# Mutating a nanobody against quinol monooxygenase YgiN

Target, quinol monooxygenase YgiN from Pseudomonadota: MTTLHIVAVLYAKAGHEARLRTRLAELVEPSRQEHGNLRYELLLDDADPRRFVFVEMWENAQSHARHHNEGPHILAFQARDWDAVEKVDVYRLTQIA

Starting nanobody, numbered sequentially rather than by an antibody scheme: EVQLVESGGGLVQPGGSLRLSCAASGFSFRFFAMYWVRQAPGKGLEWVSEINHRGDTKKYPQSVRGRFTISRDNAKNTLYLQMNSLRPEDTAVYYCAKGFAGISGVENLELLGVRGQGTLVTVSS

Structure prediction before any mutation:
């Protein structure tokens, strides 16, 4: 089984930093409780208050896909809060050291 | 409600060209990787193309590389597939599929939760 490592970088629209921070933080504990989640942390870039970073680990691609396709908290975010996001980049990563 | 509606299929001779479109609604299209997949008669789903959310990274299997071009217009919520130099083995129902926000490279096409109804492409003389 290959553990899936994820780094997700979200960038708030100007003026939406506080709202996005709150909404992203609300995703953390429900995501940690999902079957197959091994790590789910939200970090803020010290140099840029608009840049938020999730560091995630999942048992496999299926558990990560279920999180995005079916996770009620993720679906709620998708319905309401993307308008606070300027851009997003997500990296699927392999541990090499 | 997420909706994906494919169009542009039809009958074309070998060597011909078609352009498929996929109209997307019900989600913030510009943040999601998108896919074209196809299903030939009696076969399983085959991945045909992938484009990241910004449209700047595009991937193709060897079977279509150099002949097919994926593109997207995020202002119009539309995904495209330009198919050139078509061959009889390209005959299939073509579907667009919604990927995940901000990421591409899904390991298993069955993990994509939503695809449209499809558009039939027939390549025959």
């Amino acid at each position: 089984m290959t553990t899936l490592h994820i780094v997700a970088v979200l960038y708030a629209k100007a003026g939406h930093e506080a709202r996005l921070r709150t909404r992203l933080a609300e995703l953390v504990e429900p995501s940690r409780q999902e079957h197959g989640n091994l790590r789910y942390e939200l970090l803020l870039d010290d140099a840029d208050p608009r840049r938020f970073v999730f560091v995630e680990m999942w048992e496999n691609a299926q558990s990560h896909a279920r999180h995005h396709n079916e996770g009620p908290h993720i679906l709620a975010f998708q319905a309401r809060d993307w308008d606070a996001v300027e851009k997003v980049d997500v990296y699927r990563l392999t541990q090499i050291a | 409600e997420v909706q994906l509606v494919e169009s542009g299929g039809g009958l074309v001779q070998p060597g011909g060209s078609l352009r498929l479109s996929c109209a997307a609604s019900g989600f913030s299209f510009r943040f999601f990787a998108m896919y074209w997949v196809r299903q030939a008669p009696g076969k399983g789903l085959e991945w045909v193309s992938e484009i990241n959310h910004r449209g700047d990274t595009k991937k193709y299997p060897q079977s279509v590389r150099g002949r097919f071009t994926i593109s997207r217009d995020n202002a119009k919520n539309t995904l495209y597939l330009q198919m050139n130099s078509l061959r009889p083995e390209d005959t299939a129902v073509y579907y667009c599929a919604k990927g995940f926000a901000g990421i591409s490279g899904v390991e298993n096409l069955e993990l994509l939760g939503v695809r449209g109804q499809g558009t039939l492409v027939t390549v025959s003389s």

All structures and binding effects described here were computed predictions, not laboratory measurements.

## Step 1: glycine 102 to histidine

The binder's Gly102, in CDR3, made a backbone-to-backbone hydrogen bond with Val90 on a target strand. Compared with the starting sequence, histidine here was predicted to reduce affinity sharply. The variant could not be placed reliably, perhaps because so close an approach left little room for a side chain. The start remained the parent sequence.

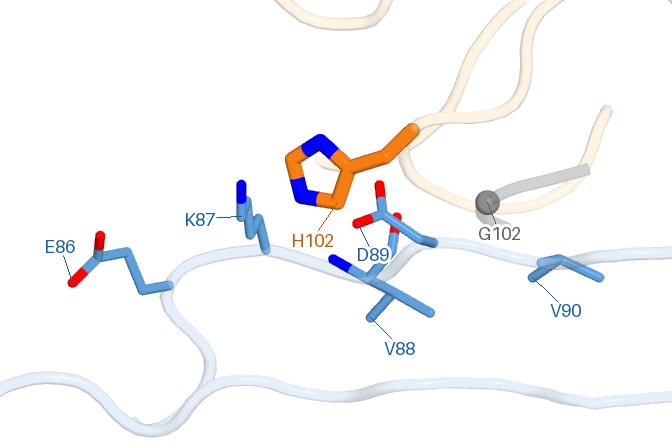
Glycine 102 to histidine near target residues Glu86 to Val90, with the old side chain in gray, the new in orange and the target's residues in blue. In every panel, a dashed line is a polar contact in that particular model; the text counts only contacts that most of the models share.

## Step 2: arginine 54 to tyrosine

Arg54, in CDR2, formed a salt bridge with target Asp89. The predicted affinity conferred by tyrosine exceeded that of the parent sequence, and the mutation was carried forward. Tyr54 both hydrogen-bonded to Asp89 and lay against it, while binder Ile103 gained contact with target Tyr91. A ring offering packing as well as a polar bond may have suited this strand better than a flexible charge.

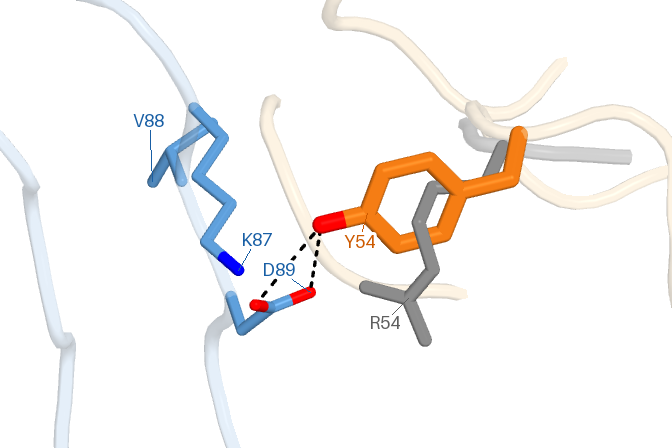
Arginine 54 to tyrosine, with target Lys87, Val88 and Asp89.

## Step 3: glycine 105 to tyrosine

Gly105, in CDR3, hydrogen-bonded through its backbone to target Arg92. The tyrosine variant was predicted to bind far less strongly than the parent sequence. Tyr105 only grazed target Ala65, and binder residues 100, 101 and 102 lost their respective contacts with target Ala65, Trp82 and Val90, suggesting that the ring displaced the loop.

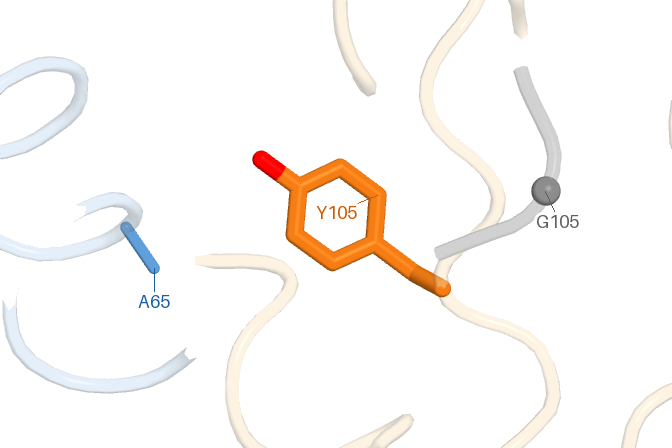
Glycine 105 to tyrosine near target Ala65, with the old binder superimposed on the new pose.

## Step 4: phenylalanine 100 to tyrosine, alanine 101 to leucine

In CDR3, Phe100 rested on the target's helical Ala65 and His68, and Ala101 on its Trp82. Modelled binding with both mutations worsened greatly. Tyr100 kept only Ala65, while Leu101 added target Val88 and Val90. The backbone bonds from binder Gly102 and Ser104 disappeared, so the combined bulk may have pushed the loop off the strand.

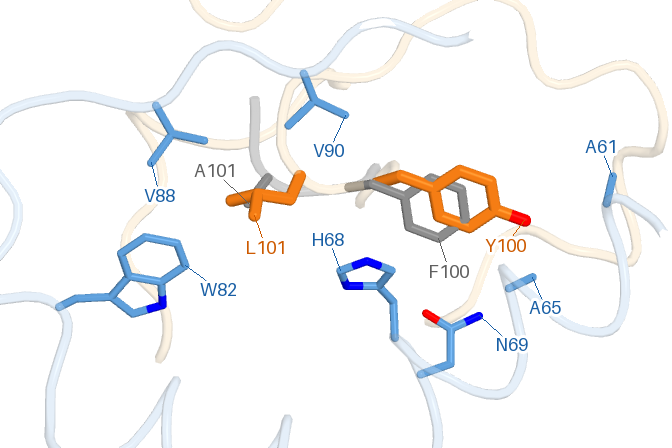
Phenylalanine 100 to tyrosine and alanine 101 to leucine, with target Ala65, His68, Trp82, Val88 and Val90.

## Step 5: phenylalanine 31 to tyrosine, phenylalanine 100 to asparagine

Phe31, in CDR1, nestled against target Trp82 and Val85 through Val88, while binder Phe100 covered target Ala65 and His68. The two mutations were predicted to weaken binding severely. No dependable arrangement emerged. Both added polarity at packing sites, a plausible cost that could not be assigned to either alone.

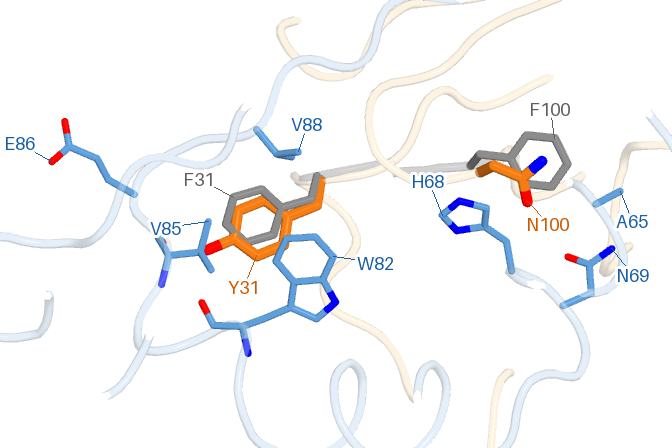
Phenylalanine 31 to tyrosine and phenylalanine 100 to asparagine, overlaid on the earlier pose near target Ala65, His68, Trp82 and Val88.

## Step 6: phenylalanine 100 to leucine, glycine 102 to lysine

Binder Phe100 lay on the target helix, and Gly102 bonded to the backbone of target Val90. Were the binder to take on leucine and lysine here, the expected result would be a large loss of binding. The complex was too uncertain to interpret, though crowding at position 102 would fit step 1.

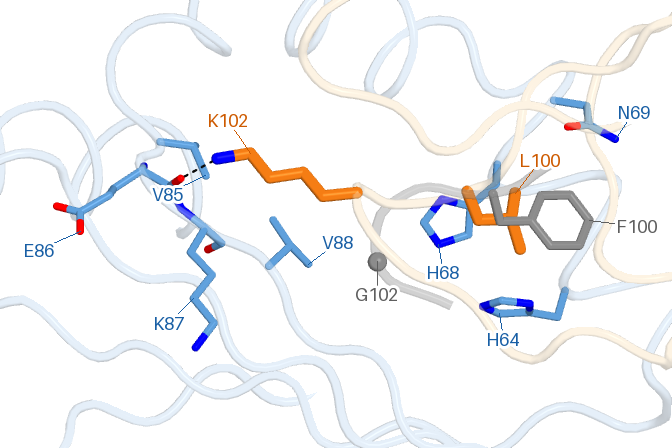
Phenylalanine 100 to leucine and glycine 102 to lysine, with target His64, His68, Asn69 and Val85 to Val88.

## Step 7: glycine 102 to alanine, serine 104 to aspartate

The backbones of binder Gly102 and Ser104 bonded to target Val90 and Arg92, respectively. This pair of mutations was predicted to reduce affinity far below that of the parent sequence. Ala102 touched target Val88 through Val90 without the hydrogen bond, Asp104 merely brushed Arg92, and binder Ile103 lost target Tyr91. New packing apparently could not replace the backbone bonds.

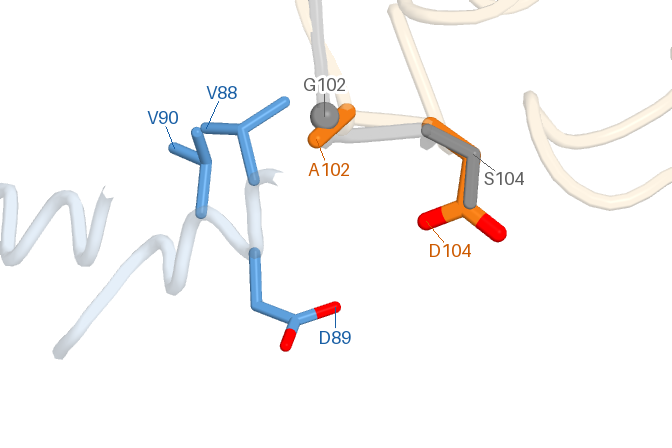
Glycine 102 to alanine and serine 104 to aspartate, with target Val88, Asp89 and Val90.

## Step 8: phenylalanine 32 to glycine, leucine 111 to isoleucine

Phe32, in CDR1, touched target Trp82. Leu111, in CDR3, sat on target Ala61, Gln62 and Ala65, its backbone bonded to Asn69. The pair's computed affinity trailed far behind that of the parent sequence. No trustworthy pose was found, and either the missing ring or the altered branching could have been responsible.

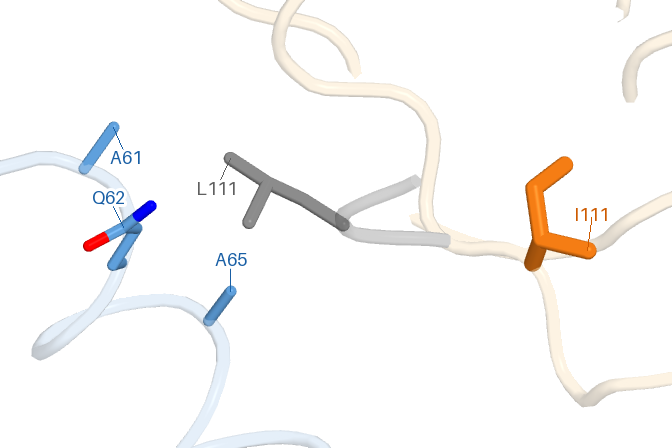
Leucine 111 to isoleucine, overlaid on the earlier pose beside target Ala61, Gln62 and Ala65.

## Step 9: arginine 30 to leucine, tyrosine 54 to tryptophan

Arg30, in CDR1, bonded to the backbone of target Val85 and Glu86, despite the like charge of target Lys13 nearby. Binder Tyr54 engaged target Asp89. The double variant was predicted to bind much less strongly than the parent sequence. Its placement was uncertain, but losing hydrogen-bonding groups may have outweighed any relief from repulsion.

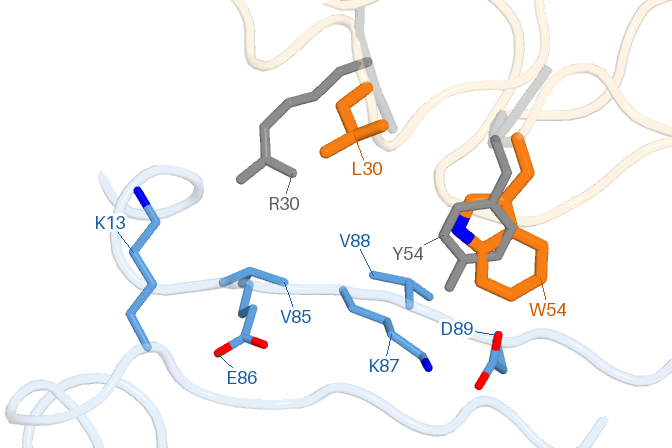
Arginine 30 to leucine and tyrosine 54 to tryptophan, with target Lys13 and Val85 to Asp89.

## Step 10: serine 28 to alanine, isoleucine 103 to leucine

Ser28, in CDR1, touched target Trp82, and Ile103, in CDR3, lay along target Val90, Tyr91 and Arg92. Predicted binding with these mutations improved, and both joined the parent sequence. Ala28 still met Trp82, whereas Leu103 retained only Val90. Hydrogen bonds from binder Arg30 to target Glu86 and from binder Ser104 to target Arg92 were lost, so the contacts did not explain the gain.

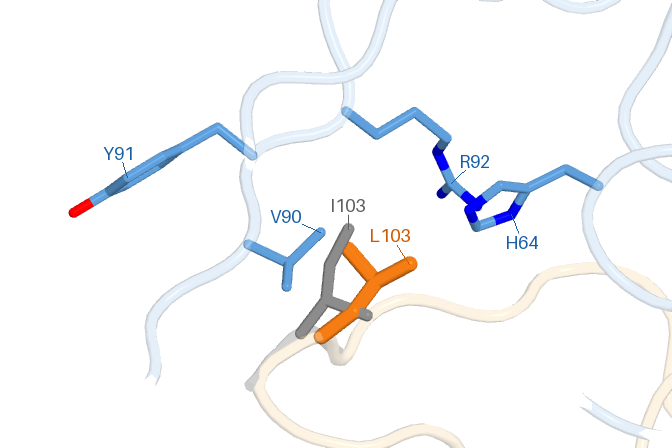
Isoleucine 103 to leucine, with target His64, Val90, Tyr91 and Arg92.

## Step 11: glycine 105 to tyrosine

In the updated parent sequence, Gly105 still made its backbone bond to target Arg92. Tyrosine was predicted to weaken binding. The ring leaned on target Ala61 and Arg92, but as in step 3 the hydrogen bond vanished, which probably cost more than the packing returned.

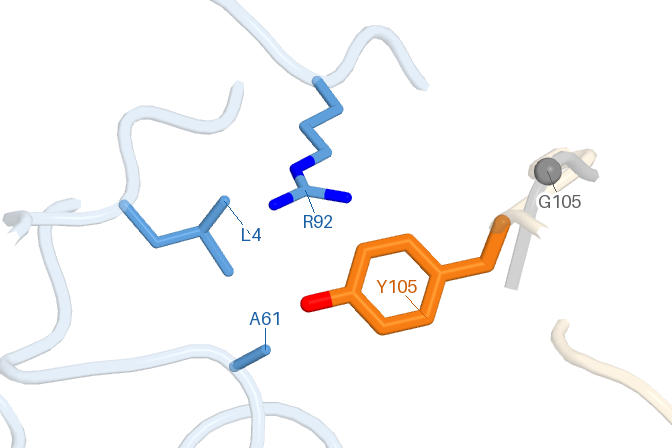
Glycine 105 to tyrosine, with target Leu4, Ala61 and Arg92.

## Step 12: alanine 101 to valine, leucine 103 to isoleucine

Binder Ala101 and Leu103 contacted target Trp82 and Val90, respectively. Were the binder to adopt both mutations, the predicted result would be weaker binding. Val101 added target His68 and Val88, Ile103 stayed on Val90, and binder Phe32 reached His68. However, binder His53 and Gly102 lost their hydrogen bonds to target Asp89 and Val90, seemingly a poor trade.

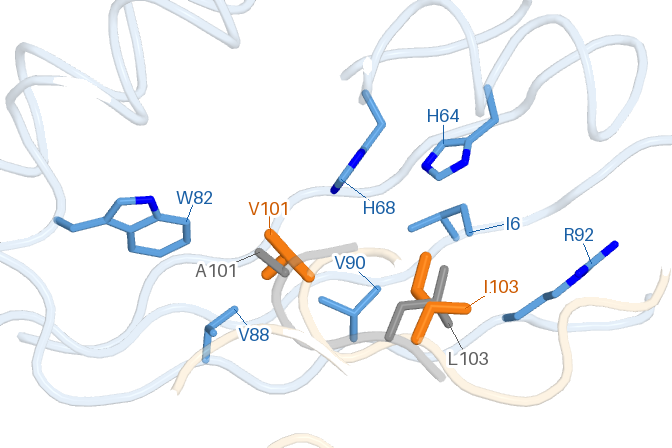
Alanine 101 to valine and leucine 103 to isoleucine, with target His68, Trp82, Val88 and Val90.

## Step 13: phenylalanine 100 to glycine, glycine 105 to tyrosine

Binder Phe100 covered target Ala65 and His68, while Gly105 bonded to target Arg92. Relative to the parent sequence, the mutations were predicted to reduce affinity greatly. Gly100 made no lasting contact, Tyr105 hydrogen-bonded to target His64, and binder Gly102 lost its bond to the strand, suggesting a rearranged loop.

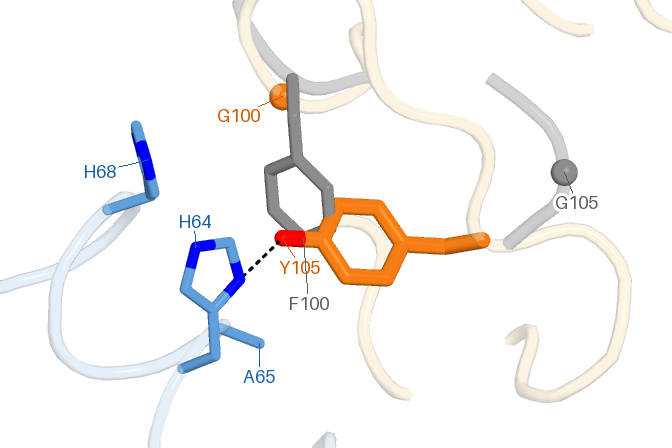
Phenylalanine 100 to glycine and glycine 105 to tyrosine near target His64, Ala65 and His68, with the old binder superimposed on the new pose.

## Step 14: asparagine 108 to aspartate

Asn108, in CDR3, had no persistent contact with the target. The computed affinity with aspartate roughly equalled that of the parent sequence, which was retained. Asp108 also found no stable partner, probably explaining why the added charge mattered little.

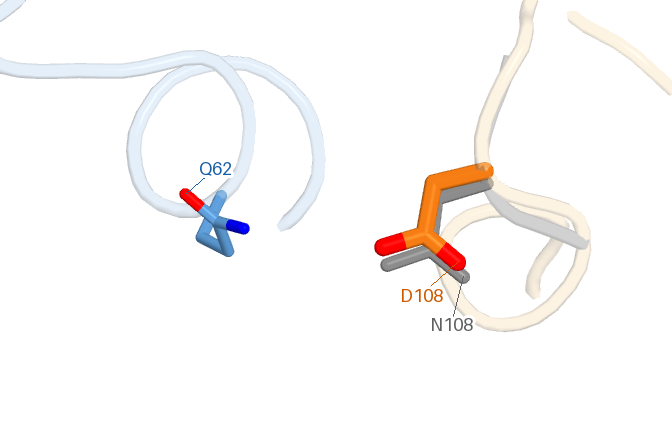
Asparagine 108 to aspartate, with target Gln62.

## Step 15: phenylalanine 100 to glycine

This mutation removed only the binder ring resting on target Ala65 and His68. The variant was predicted to bind far less strongly than the parent sequence. Gly100 scarcely reached His68, although binder Leu103 picked up target Arg92. Isolated this way, the ring's packing against the helix appeared to be a major support of the interface.

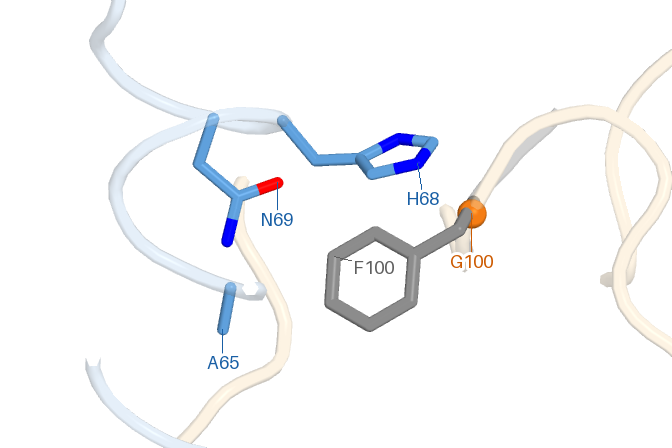
Phenylalanine 100 to glycine, with target Ala65, His68 and Asn69.

## Step 16: leucine 111 to phenylalanine

Binder Leu111 lay against target Ala61, Gln62 and Ala65, with a backbone bond to Asn69. Modelled binding with phenylalanine held about level, and the parent sequence kept leucine. Phe111 preserved all those contacts, and binder Leu103 gained target Arg92. This helix surface seemed to accept a larger hydrophobic group without rewarding it.

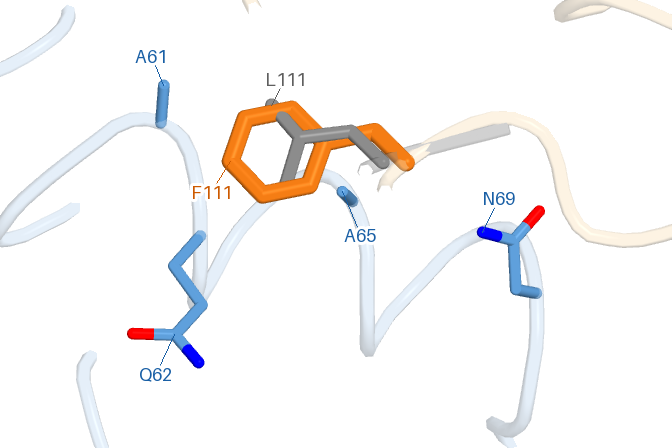
Leucine 111 to phenylalanine, with target Ala61, Gln62, Ala65 and Asn69.

## Step 17: glycine 102 to phenylalanine, leucine 112 to serine

Binder Gly102 paired with the backbone of target Val90, while Leu112, also in CDR3, had no consistent target contact. The mutations were predicted to weaken binding drastically. No pose was convincing. Crowding at position 102 would match the earlier variants, although a role for Leu112 in supporting the loop could not be excluded.

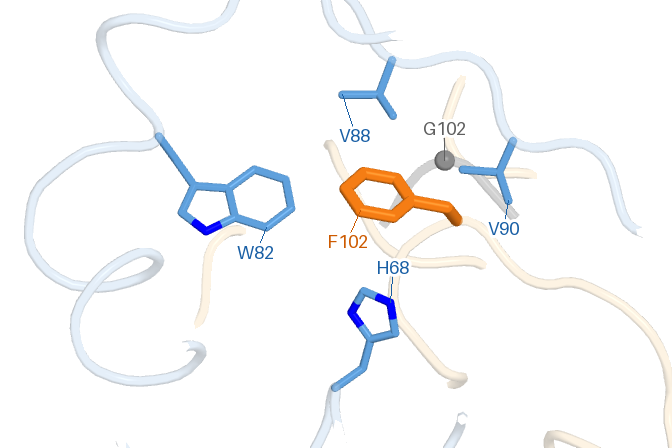
Glycine 102 to phenylalanine, with target His68, Trp82, Val88 and Val90.

## Step 18: alanine 101 to valine

Binder Ala101 sat against target Trp82. Were the binder to take on valine alone, the expected result would be a drop in binding. Val101 added target Val88 and binder Leu103 reached target Arg92, but binder Phe32 left Trp82 and binder His53 lost its bond to target Asp89. As with leucine in step 4, extra bulk here may have unsettled other contacts.

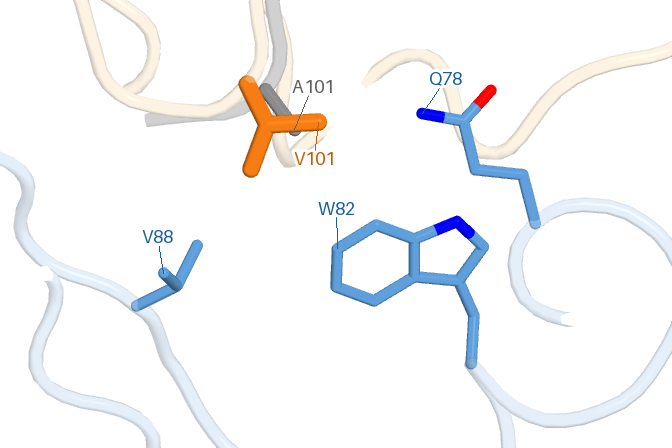
Alanine 101 to valine, with target Gln78, Trp82 and Val88.

## The resulting design and what YgiN wants from a binder

The best design came from step 10 and combined serine 28 to alanine, arginine 54 to tyrosine and isoleucine 103 to leucine. It was predicted to bind far better than the start, with moderate confidence in the modelled interface.

Final sequence: EVQLVESGGGLVQPGGSLRLSCAASGFAFRFFAMYWVRQAPGKGLEWVSEINHYGDTKKYPQSVRGRFTISRDNAKNTLYLQMNSLRPEDTAVYYCAKGFAGLSGVENLELLGVRGQGTLVTVSS

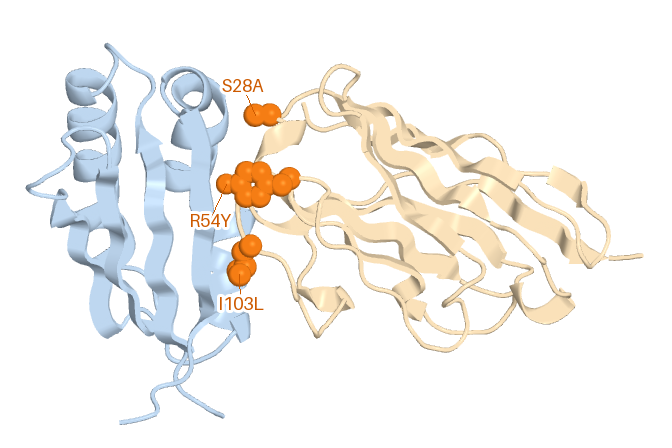
The whole final complex, with the target in pale blue, the binder in pale orange and side chains that differ from the start as orange spheres.

Along the target strand from Val88 to Arg92, the predictions favored a close backbone approach. That meant glycine at binder positions 102 and 105, with His53 and Tyr54 hydrogen-bonding to target Asp89. Tyr54 was the only gain traced to a single mutation, since Leu103 and Ala28 arrived together.

Around target Trp82, they favored a hydrophobic cluster of binder Phe31, Phe32, Ala28 and Ala101, with position 101 kept small. The two rings, like neighbouring Arg30, were only changed alongside other residues, so their individual importance remained uncertain. On the target helix from Ala61 to Asn69, the preference was for phenylalanine at binder position 100 and either leucine or phenylalanine at 111.

The predictions argued against removing the binder's Phe100 ring or enlarging its residues 101, 102 and 105. Bigger side chains at those positions often found new contacts, but existing hydrogen bonds were lost and predicted binding fell.